# Reshaping a nanobody's interface with a LytTR family regulator

The starting design is a 119-residue nanobody that sits against the strands and neighboring loops of a LytTR family transcriptional regulator from an unclassified Sphingobacterium. All structures here are predicted, and the effect of each substitution is inferred from a computed assessment of the interface, not measured.

Target sequence, possibly a single domain of the protein: MILSQANDCHLALVDIPNGNQPLKLLPSDFIFAKSMDNYCMIYFRKDGMVKKQMVRITLSRLSELLNTRSIHRCHRSFLVNFEKILVKEGNAQGFLLRFADTEDCAVISRSALESVRPYLSD

Starting nanobody: QVQLVESGGGLVQPGGSLRLSCAASGFTLRYRGTYWVRQAPGKGPEWLSHMSASGSTIKYTDSVKGRFTISRDNAKNTLYLQMNSLKPDDTAVYYCVALANFFTGTYYWGQGTQVTVSS

Predicted starting complex, target first:
Amino acid sequence: MILSQANDCHLALVDIPNGNQPLKLLPSDFIFAKSMDNYCMIYFRKDGMVKKQMVRITLSRLSELLNTRSIHRCHRSFLVNFEKILVKEGNAQGFLLRFADTEDCAVISRSALESVRPYLSD
Amino acid sequence: QVQLVESGGGLVQPGGSLRLSCAASGFTLRYRGTYWVRQAPGKGPEWLSHMSASGSTIKYTDSVKGRFTISRDNAKNTLYLQMNSLKPDDTAVYYCVALANFFTGTYYWGQGTQVTVSS
Repeated sequence: MILSQANDCHLALVDIPNGNQPLKLLPSDFIFAKSMDNYCMIYFRKDGMVKKQMVRITLSRLSELLNTRSIHRCHRSFLVNFEKILVKEGNAQGFLLRFADTEDCAVISRSALESVRPYLSD
Repeated sequence: QVQLVESGGGLVQPGGSLRLSCAASGFTLRYRGTYWVRQAPGKGPEWLSHMSASGSTIKYTDSVKGRFTISRDNAKNTLYLQMNSLKPDDTAVYYCVALANFFTGTYYWGQGTQVTVSS
């Protein structure tokens, strides 16, 4: 069963390429990433604090590397760990998403809402 | 035309200071989150400082905290980075970045200004 191997990937650090200094993190520490042209700003927890780091990577490639069912593209410019959402606020553009210990937010676009609805909680 | 233009880079000795300027045209910085970002040869990009749209939240990456200061002059539509106690490791191209539209996730970037810290 090829699917069982994907489900057995326990807590392994993911190496996200970044020149000479790869970003190493557990997928469970990933909070969200936003696209900034050819770069992503990646938000993650380290030593109990939220940190952010710029990396030259696409959101699609980042999602592939993290390979985690709670982490989804929910906007052309955002990749979000849905287990980390603290608050969601509806507006004309979709949902604004807030996370613990950071003032920076992400967005679920209107067009992505149907595909990510099963991962949203009350 | 929308444009960000950095200036104030140059060659400086270790321990020296520089003040970078970023003049915005075609839009107003006052209502936009802004960053200073640098990239050295062979290294990945490094965000240095972030100022929120209101200017009420200012953050620095650990490597520059206490040495660099971001500020904004709304009347001149200009963002600044005061860099003190410069080190050879601060050698890089420095970019000014402003949020264009939060909900589309688009940003404006300047062309960059070179800072070289060497004896």

Residues are numbered sequentially along each chain, not by an antibody scheme.

The nanobody uses both its framework and its CDR loops. Framework residues Val37, Pro45, Trp47 and Trp109 gather around target Met54. Tyr35 in CDR1 and Tyr107 in CDR3 lie against target Met36, while Thr57 in CDR2 hydrogen-bonds to target Glu103. The CDR3 residues Phe102 and Phe103 meet target Val107.

Each candidate is made from the best design so far, the incumbent, and compared with it.

## Candidate 1: p.Tyr35Arg

With arginine at CDR1 position 35, the design scores far below the incumbent, and no reliable pose emerges. Tyr35 hydrogen-bonds to target Lys34 and rests on target Met36 and Met41. Arginine probably suits neither role, since it removes the ring from the methionines and brings positive charge toward the lysine.

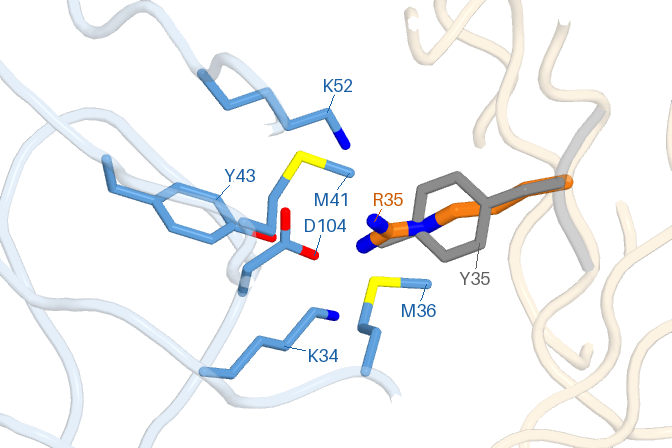
p.Tyr35Arg laid onto the incumbent's pose, with the old side chain gray, the new one orange and target residues, including Lys34, Met36 and Met41, blue. These views use one predicted model apiece and draw its polar contacts as dashes; the text goes by what most predictions agree on, which may be fewer bonds.

## Candidate 2: p.Thr57Val + p.Phe102Trp + p.Phe103Ser

The predicted effect of these CDR2 and CDR3 substitutions is negative. Val57 lacks a hydroxyl and loses the hydrogen bond to target Glu103. Trp102 preserves the packing against target Phe78 and Val107. Ser103 gains a backbone hydrogen bond to target Ser77 but gives up the ring that covers target Gln93 and Val107. Either loss could explain the decline.

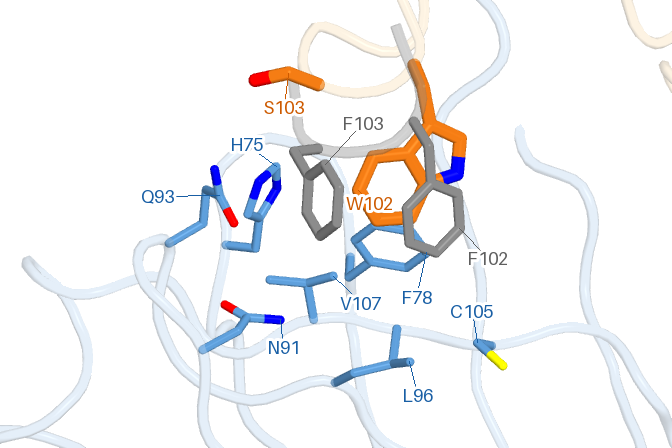
p.Phe102Trp + p.Phe103Ser beside target Phe78, Gln93 and Val107.

## Candidate 3: p.Phe103Ile + p.Thr104Gln + p.Thr106Gly

This CDR3 combination underperforms heavily in silico and cannot be placed with confidence. In the incumbent, Phe103 covers target Gln93 and Val107, the Thr104 backbone bonds to target Ser77, and Thr106 has no consistent partner. Losing the ring while adding a flexible glycine may unsettle the loop.

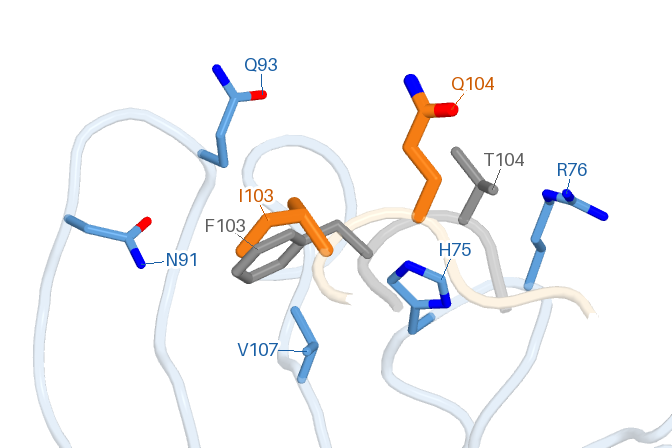
p.Phe103Ile + p.Thr104Gln near target His75, Gln93 and Val107.

## Candidate 4: p.Phe103Tyr

Tyrosine at CDR3 position 103 is predicted to stabilize the complex, and this candidate becomes the incumbent. The ring still lies against target Gln93 and Val107, and the residue's backbone now hydrogen-bonds to target His75 and Ser77. Because those bonds do not use the added hydroxyl, the benefit may come from a better-seated loop.

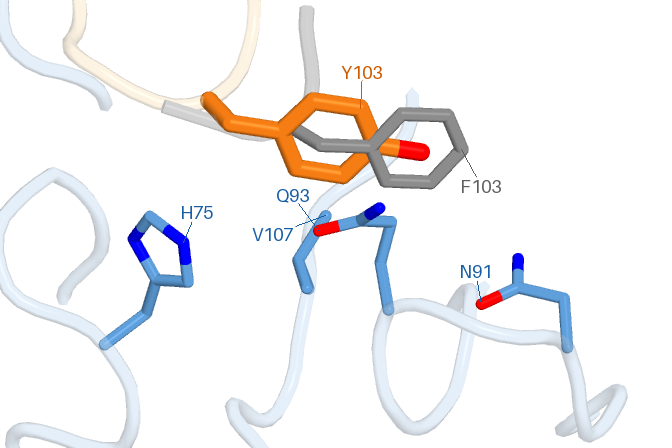
p.Phe103Tyr among target His75, Asn91, Gln93 and Val107.

## Candidate 5: p.Ser56Gly + p.Thr57Pro + p.Gly105Asn

The modelled interaction gets stronger, and all three substitutions are carried forward. In CDR2, Gly56 replaces a serine with no regular partner, and both it and Pro57 only graze target Glu103. Binder Ser54 takes over from Thr57 in hydrogen-bonding to that glutamate.

In CDR3, Gly105 bonds through its backbone to target Asp37 and Ser77. Asn105 instead bonds to the backbone of target Ser35 and lies against target Ser77 and Phe78, plausibly filling space that glycine leaves empty.

The changes spread. Binder Gln39 and Tyr103 gain hydrogen bonds to target Tyr39 and Asn91, respectively, while Phe102 leaves target Phe78, and Thr104 and Tyr107 lose backbone bonds. No single substitution can be given the credit.

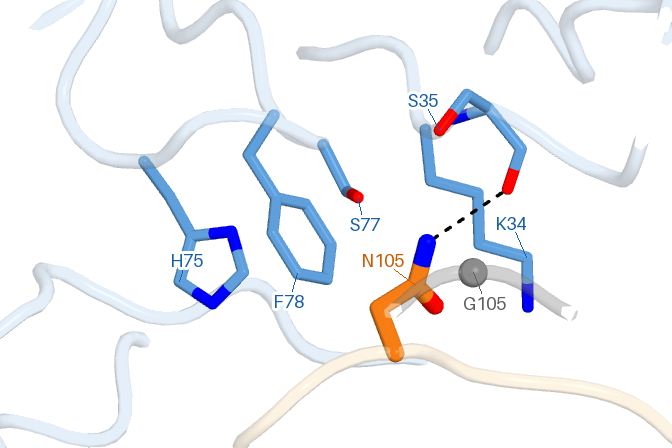
p.Gly105Asn beside target Ser35, Ser77 and Phe78.

## Candidate 6: p.Tyr35Trp + p.Tyr103Leu + p.Thr104Asp

Together these substitutions have a strongly negative predicted effect and leave no dependable pose. Tryptophan is bulkier than Tyr35 and lacks its hydroxyl for bonding to target Lys34. Leucine cannot reproduce the hydrogen bond from Tyr103 to target Asn91, and aspartate adds charge where Thr104 skims target His75 and Ser77. Any of these could contribute.

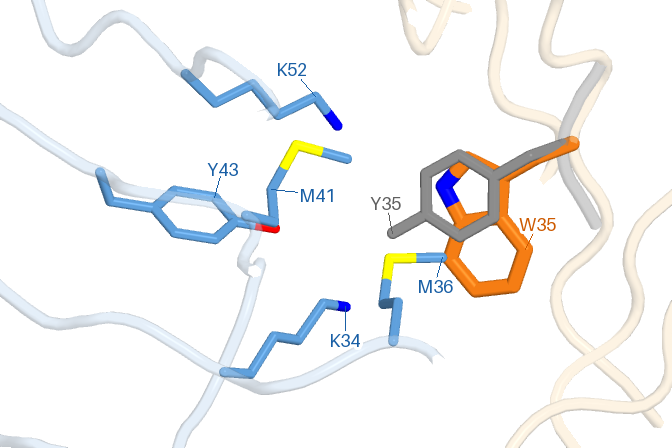
p.Tyr35Trp laid onto the incumbent's pose near target Lys34, Met36 and Met41.

## Candidate 7: p.Tyr107Leu

Leucine at CDR3 position 107 is predicted to destabilize the complex severely, and the pose becomes uncertain. Tyr107 hydrogen-bonds to target Lys34 while resting on target Met36. Leucine retains hydrophobicity but has neither ring nor hydroxyl, which suggests that hydrophobicity alone is insufficient here.

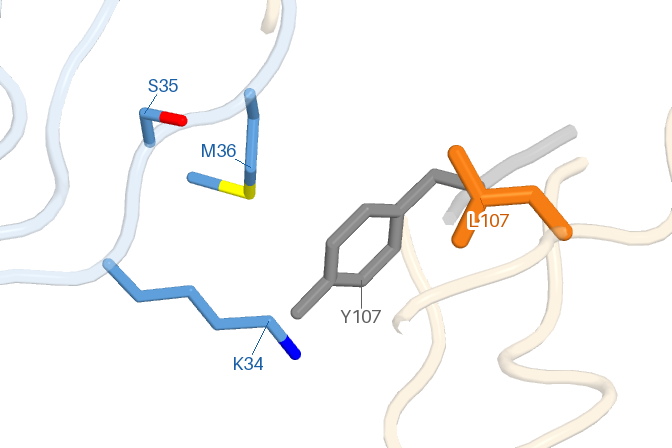
p.Tyr107Leu beside target Lys34, Ser35 and Met36.

## Candidate 8: p.Ser52Asp + p.Phe102Arg + p.Tyr107Phe

This combination scores far below the incumbent, with no trustworthy placement. The old contacts suggest several liabilities. Asp52 puts an acid near target Glu103, Arg102 brings charge where phenylalanine covers target Leu96, Cys105 and Val107, and Phe107 has no hydroxyl to offer target Lys34.

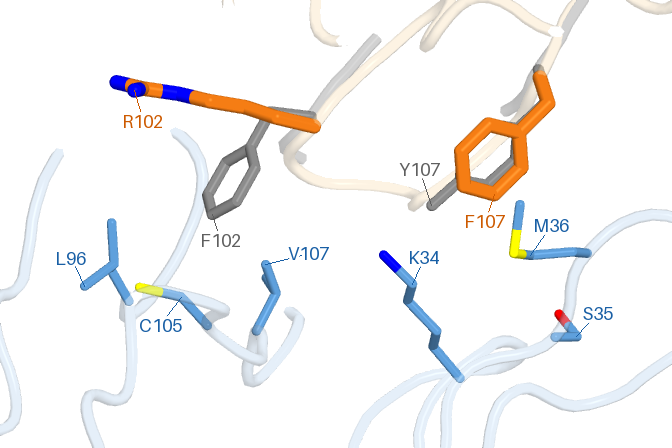
p.Phe102Arg + p.Tyr107Phe laid onto the incumbent's pose near target Lys34, Met36, Leu96 and Val107.

## Candidate 9: p.Thr34Leu + p.Tyr103Trp + p.Thr106Arg

The candidate outperforms the incumbent in silico and replaces it. Trp103 keeps the backbone bond to target His75 and the packing against target Gln93 and Val107. It trades the hydrogen bond to target Asn91 for packing and also reaches target Leu96.

The broader ring is a plausible source of the gain, although this candidate does not isolate it. CDR1 position 34 has no persistent target contact before or after. Arg106, replacing an unengaged threonine, sits near target Arg76, a potentially repulsive pairing that may simply be tolerated.

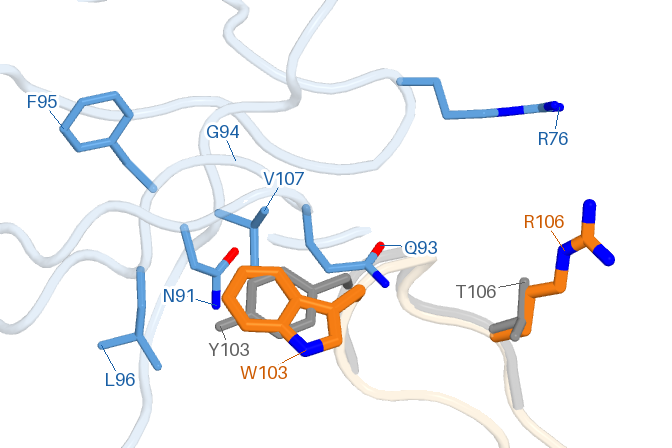
p.Tyr103Trp + p.Thr106Arg with target Arg76, Asn91, Gln93, Leu96 and Val107.

## Candidate 10: p.Trp103Leu

With leucine at position 103, the modelled interaction gets much weaker. The backbone bond to target His75 and the contact with target Gln93 survive, but packing against target Asn91, Leu96 and Val107 disappears. Framework Pro45 also loses target Val55. Leucine appears too small to span the surface that tryptophan covers.

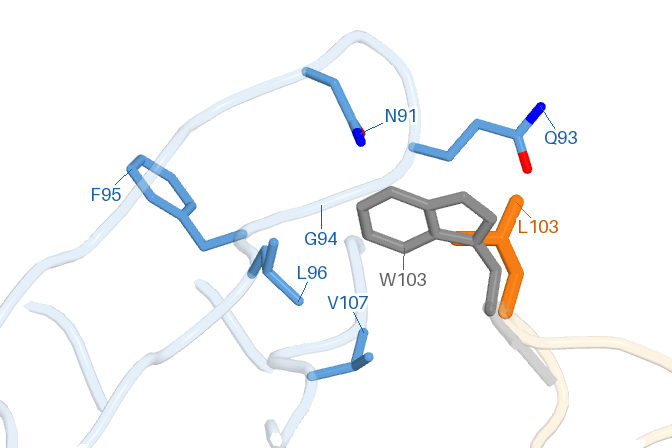
p.Trp103Leu against target Asn91, Gln93, Leu96 and Val107.

## Candidate 11: p.His50Gln + p.Ser52Asn + p.Val97His

These substitutions are predicted to destabilize the complex. In CDR2, Gln50 keeps histidine's hydrogen bond to target Lys52 and adds one to target Asp104. Position 52 remains peripheral, and His97 in CDR3, like valine, only brushes target Met36.

Binder Lys59 gains a salt bridge to target Asp104 but approaches the like-charged target Lys52. Meanwhile Pro45 and Trp109 lose their packing against target Val55 and Tyr39, respectively. The new polar contacts apparently do not repay these costs.

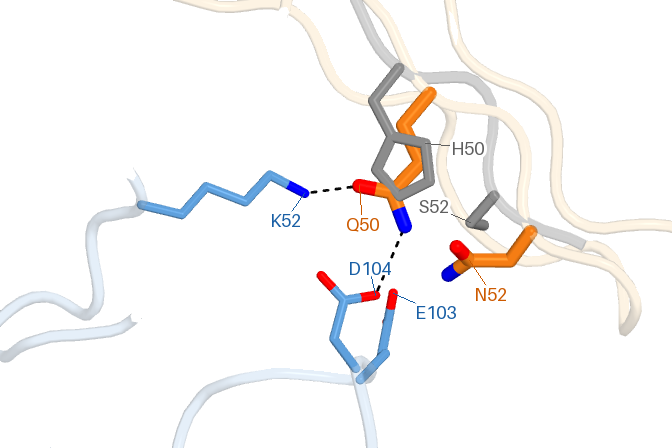
p.His50Gln + p.Ser52Asn near target Lys52, Glu103 and Asp104.

## Candidate 12: p.Tyr35Val + p.His50Gln + p.Ser54Lys

This set underperforms in silico. Gln50 again bonds to target Lys52 and Asp104, but Val35 loses tyrosine's hold on target Lys34, Met36 and Met41. Lys54 forfeits serine's hydrogen bond to target Glu103 and, despite its opposite charge, forms no lasting salt bridge. These losses probably outweigh the added bond.

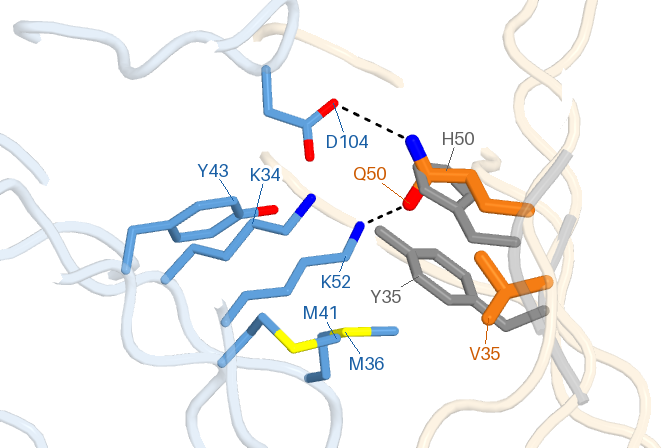
p.Tyr35Val + p.His50Gln with target Lys34, Met36, Met41, Lys52 and Asp104.

## Candidate 13: p.Tyr35Asp + p.His50Arg + p.Trp103Ile

The predicted effect is sharply negative, and the pose is unresolved. Asp35 could in principle pair with target Lys34, but it cannot cover the neighboring methionines as a ring does. Arg50 may repel target Lys52, histidine's former partner, and Ile103 offers much less surface than tryptophan.

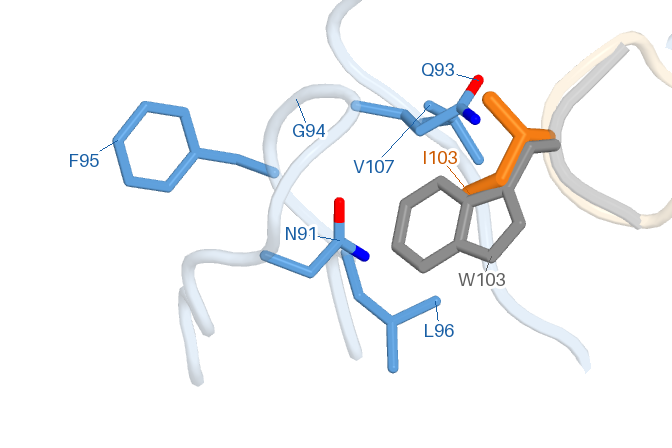
p.Trp103Ile near target Asn91, Gln93, Leu96 and Val107.

## Candidate 14: p.Pro57Thr + p.Trp103Phe + p.Asn105Gly

With these three starting residues restored, the design scores far below the incumbent. Earlier hydrogen bonds return, including those from Thr57 to target Glu103 and from the Gly105 backbone to target Asp37 and Ser77. However, Phe103 retains only target Val107 of tryptophan's packing partners, and the Asn105 side-chain contacts vanish. Side-chain coverage seems to matter more here than the recovered bonds.

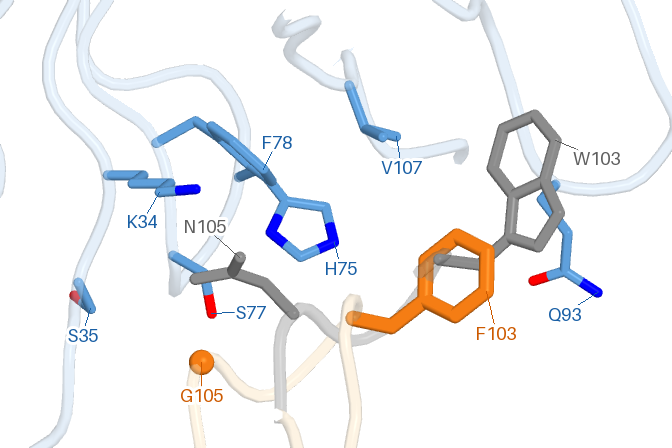
p.Trp103Phe + p.Asn105Gly with target Ser35, Ser77, Phe78, Gln93 and Val107.

## Candidate 15: p.Tyr35Gly + p.Lys59Val + p.Thr104Trp

The modelled interaction gets far weaker, and the nanobody shifts on the target. Gly35 keeps none of tyrosine's contacts, and Trp104 remains marginal despite its size. Val59 in CDR2, replacing a lysine that skims target Glu103, now meets target Met41, Lys52, Gln53 and Met54. Binder Trp47 finds new partners, but Val37 and Pro45 leave target Met54. Removing the Tyr35 anchor may allow this less favorable arrangement.

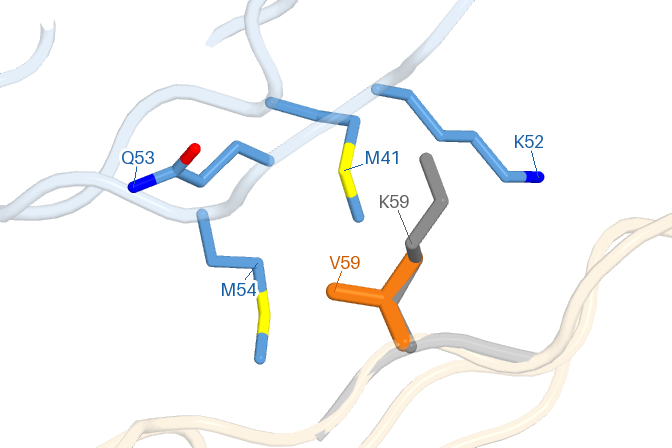
p.Lys59Val near target Met41, Lys52, Gln53 and Met54, with the old binder laid onto the new pose.

## Candidate 16: p.Tyr107Leu

Repeated on the current incumbent, leucine at position 107 underperforms by a wide margin in silico, again without a reliable pose. The contacts of Tyr107 with target Lys34 and Met36 appear to remain important even with Trp103 present.

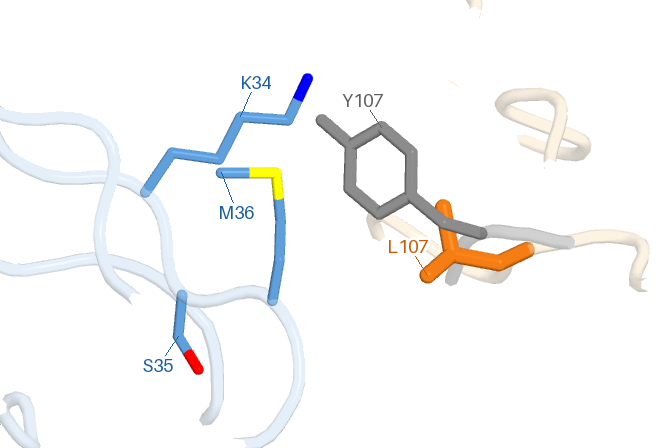
p.Tyr107Leu with target Lys34, Ser35 and Met36.

## Candidate 17: p.Trp103Asn

Asparagine at position 103 is predicted to destabilize the complex greatly. The backbone bond to target His75 persists, but all of tryptophan's packing is gone, and binder Pro45, Phe102 and Trp109 also shed contacts. As with leucine, the backbone bond seems unable to compensate for the missing ring.

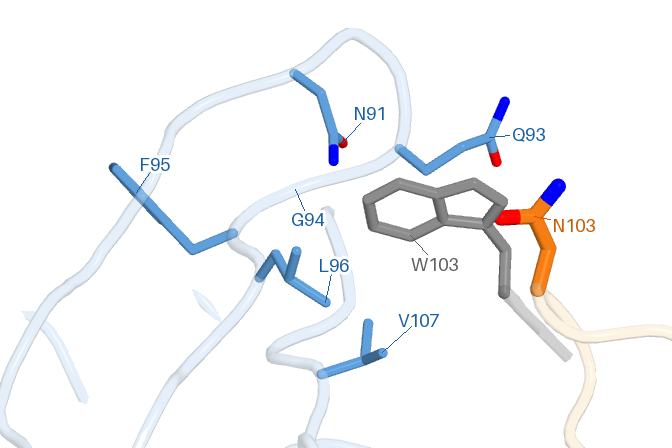
p.Trp103Asn beside target Asn91, Gln93, Leu96 and Val107.

## The final design: p.Thr34Leu + p.Ser56Gly + p.Thr57Pro + p.Phe103Trp + p.Gly105Asn + p.Thr106Arg

Candidate 9 is the best design overall. It scores far above the start, and its interface is predicted with confidence.

Final nanobody: QVQLVESGGGLVQPGGSLRLSCAASGFTLRYRGLYWVRQAPGKGPEWLSHMSASGGPIKYTDSVKGRFTISRDNAKNTLYLQMNSLKPDDTAVYYCVALANFWTNRYYWGQGTQVTVSS

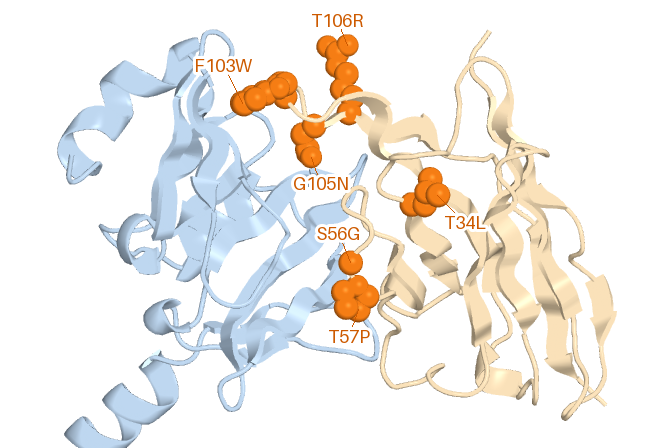
The final complex, with the target pale blue, the binder pale orange and side chains that differ from the start as orange spheres.

## What this target wants from a binder

The predictions favor aromatic anchors. At binder position 103, tryptophan gives the broadest coverage, spanning target Asn91, Gln93, Leu96 and Val107, and tyrosine scores above phenylalanine. Beside it, Phe102 supplies a nonpolar face for target Leu96, Cys105 and Val107. Tyrosine is favored at binder positions 35 and 107, probably because it combines a ring for target Met36 with a hydroxyl for target Lys34.

The favored pose also keeps framework Val37, Pro45 and Trp47 around target Met54, with Trp109 against target Met36, Asp37 and Tyr39. Compact polar residues complete the interface: His50 for target Lys52, Ser54 for target Glu103 and Asn105 for the backbone of target Ser35, although none is tested alone.

The predictions argue most directly against leucine or asparagine at binder position 103 and leucine at 107. Combined substitutions also caution against replacing Tyr35, putting charge at position 102, or giving up aromatic packing for extra hydrogen bonds at the rim.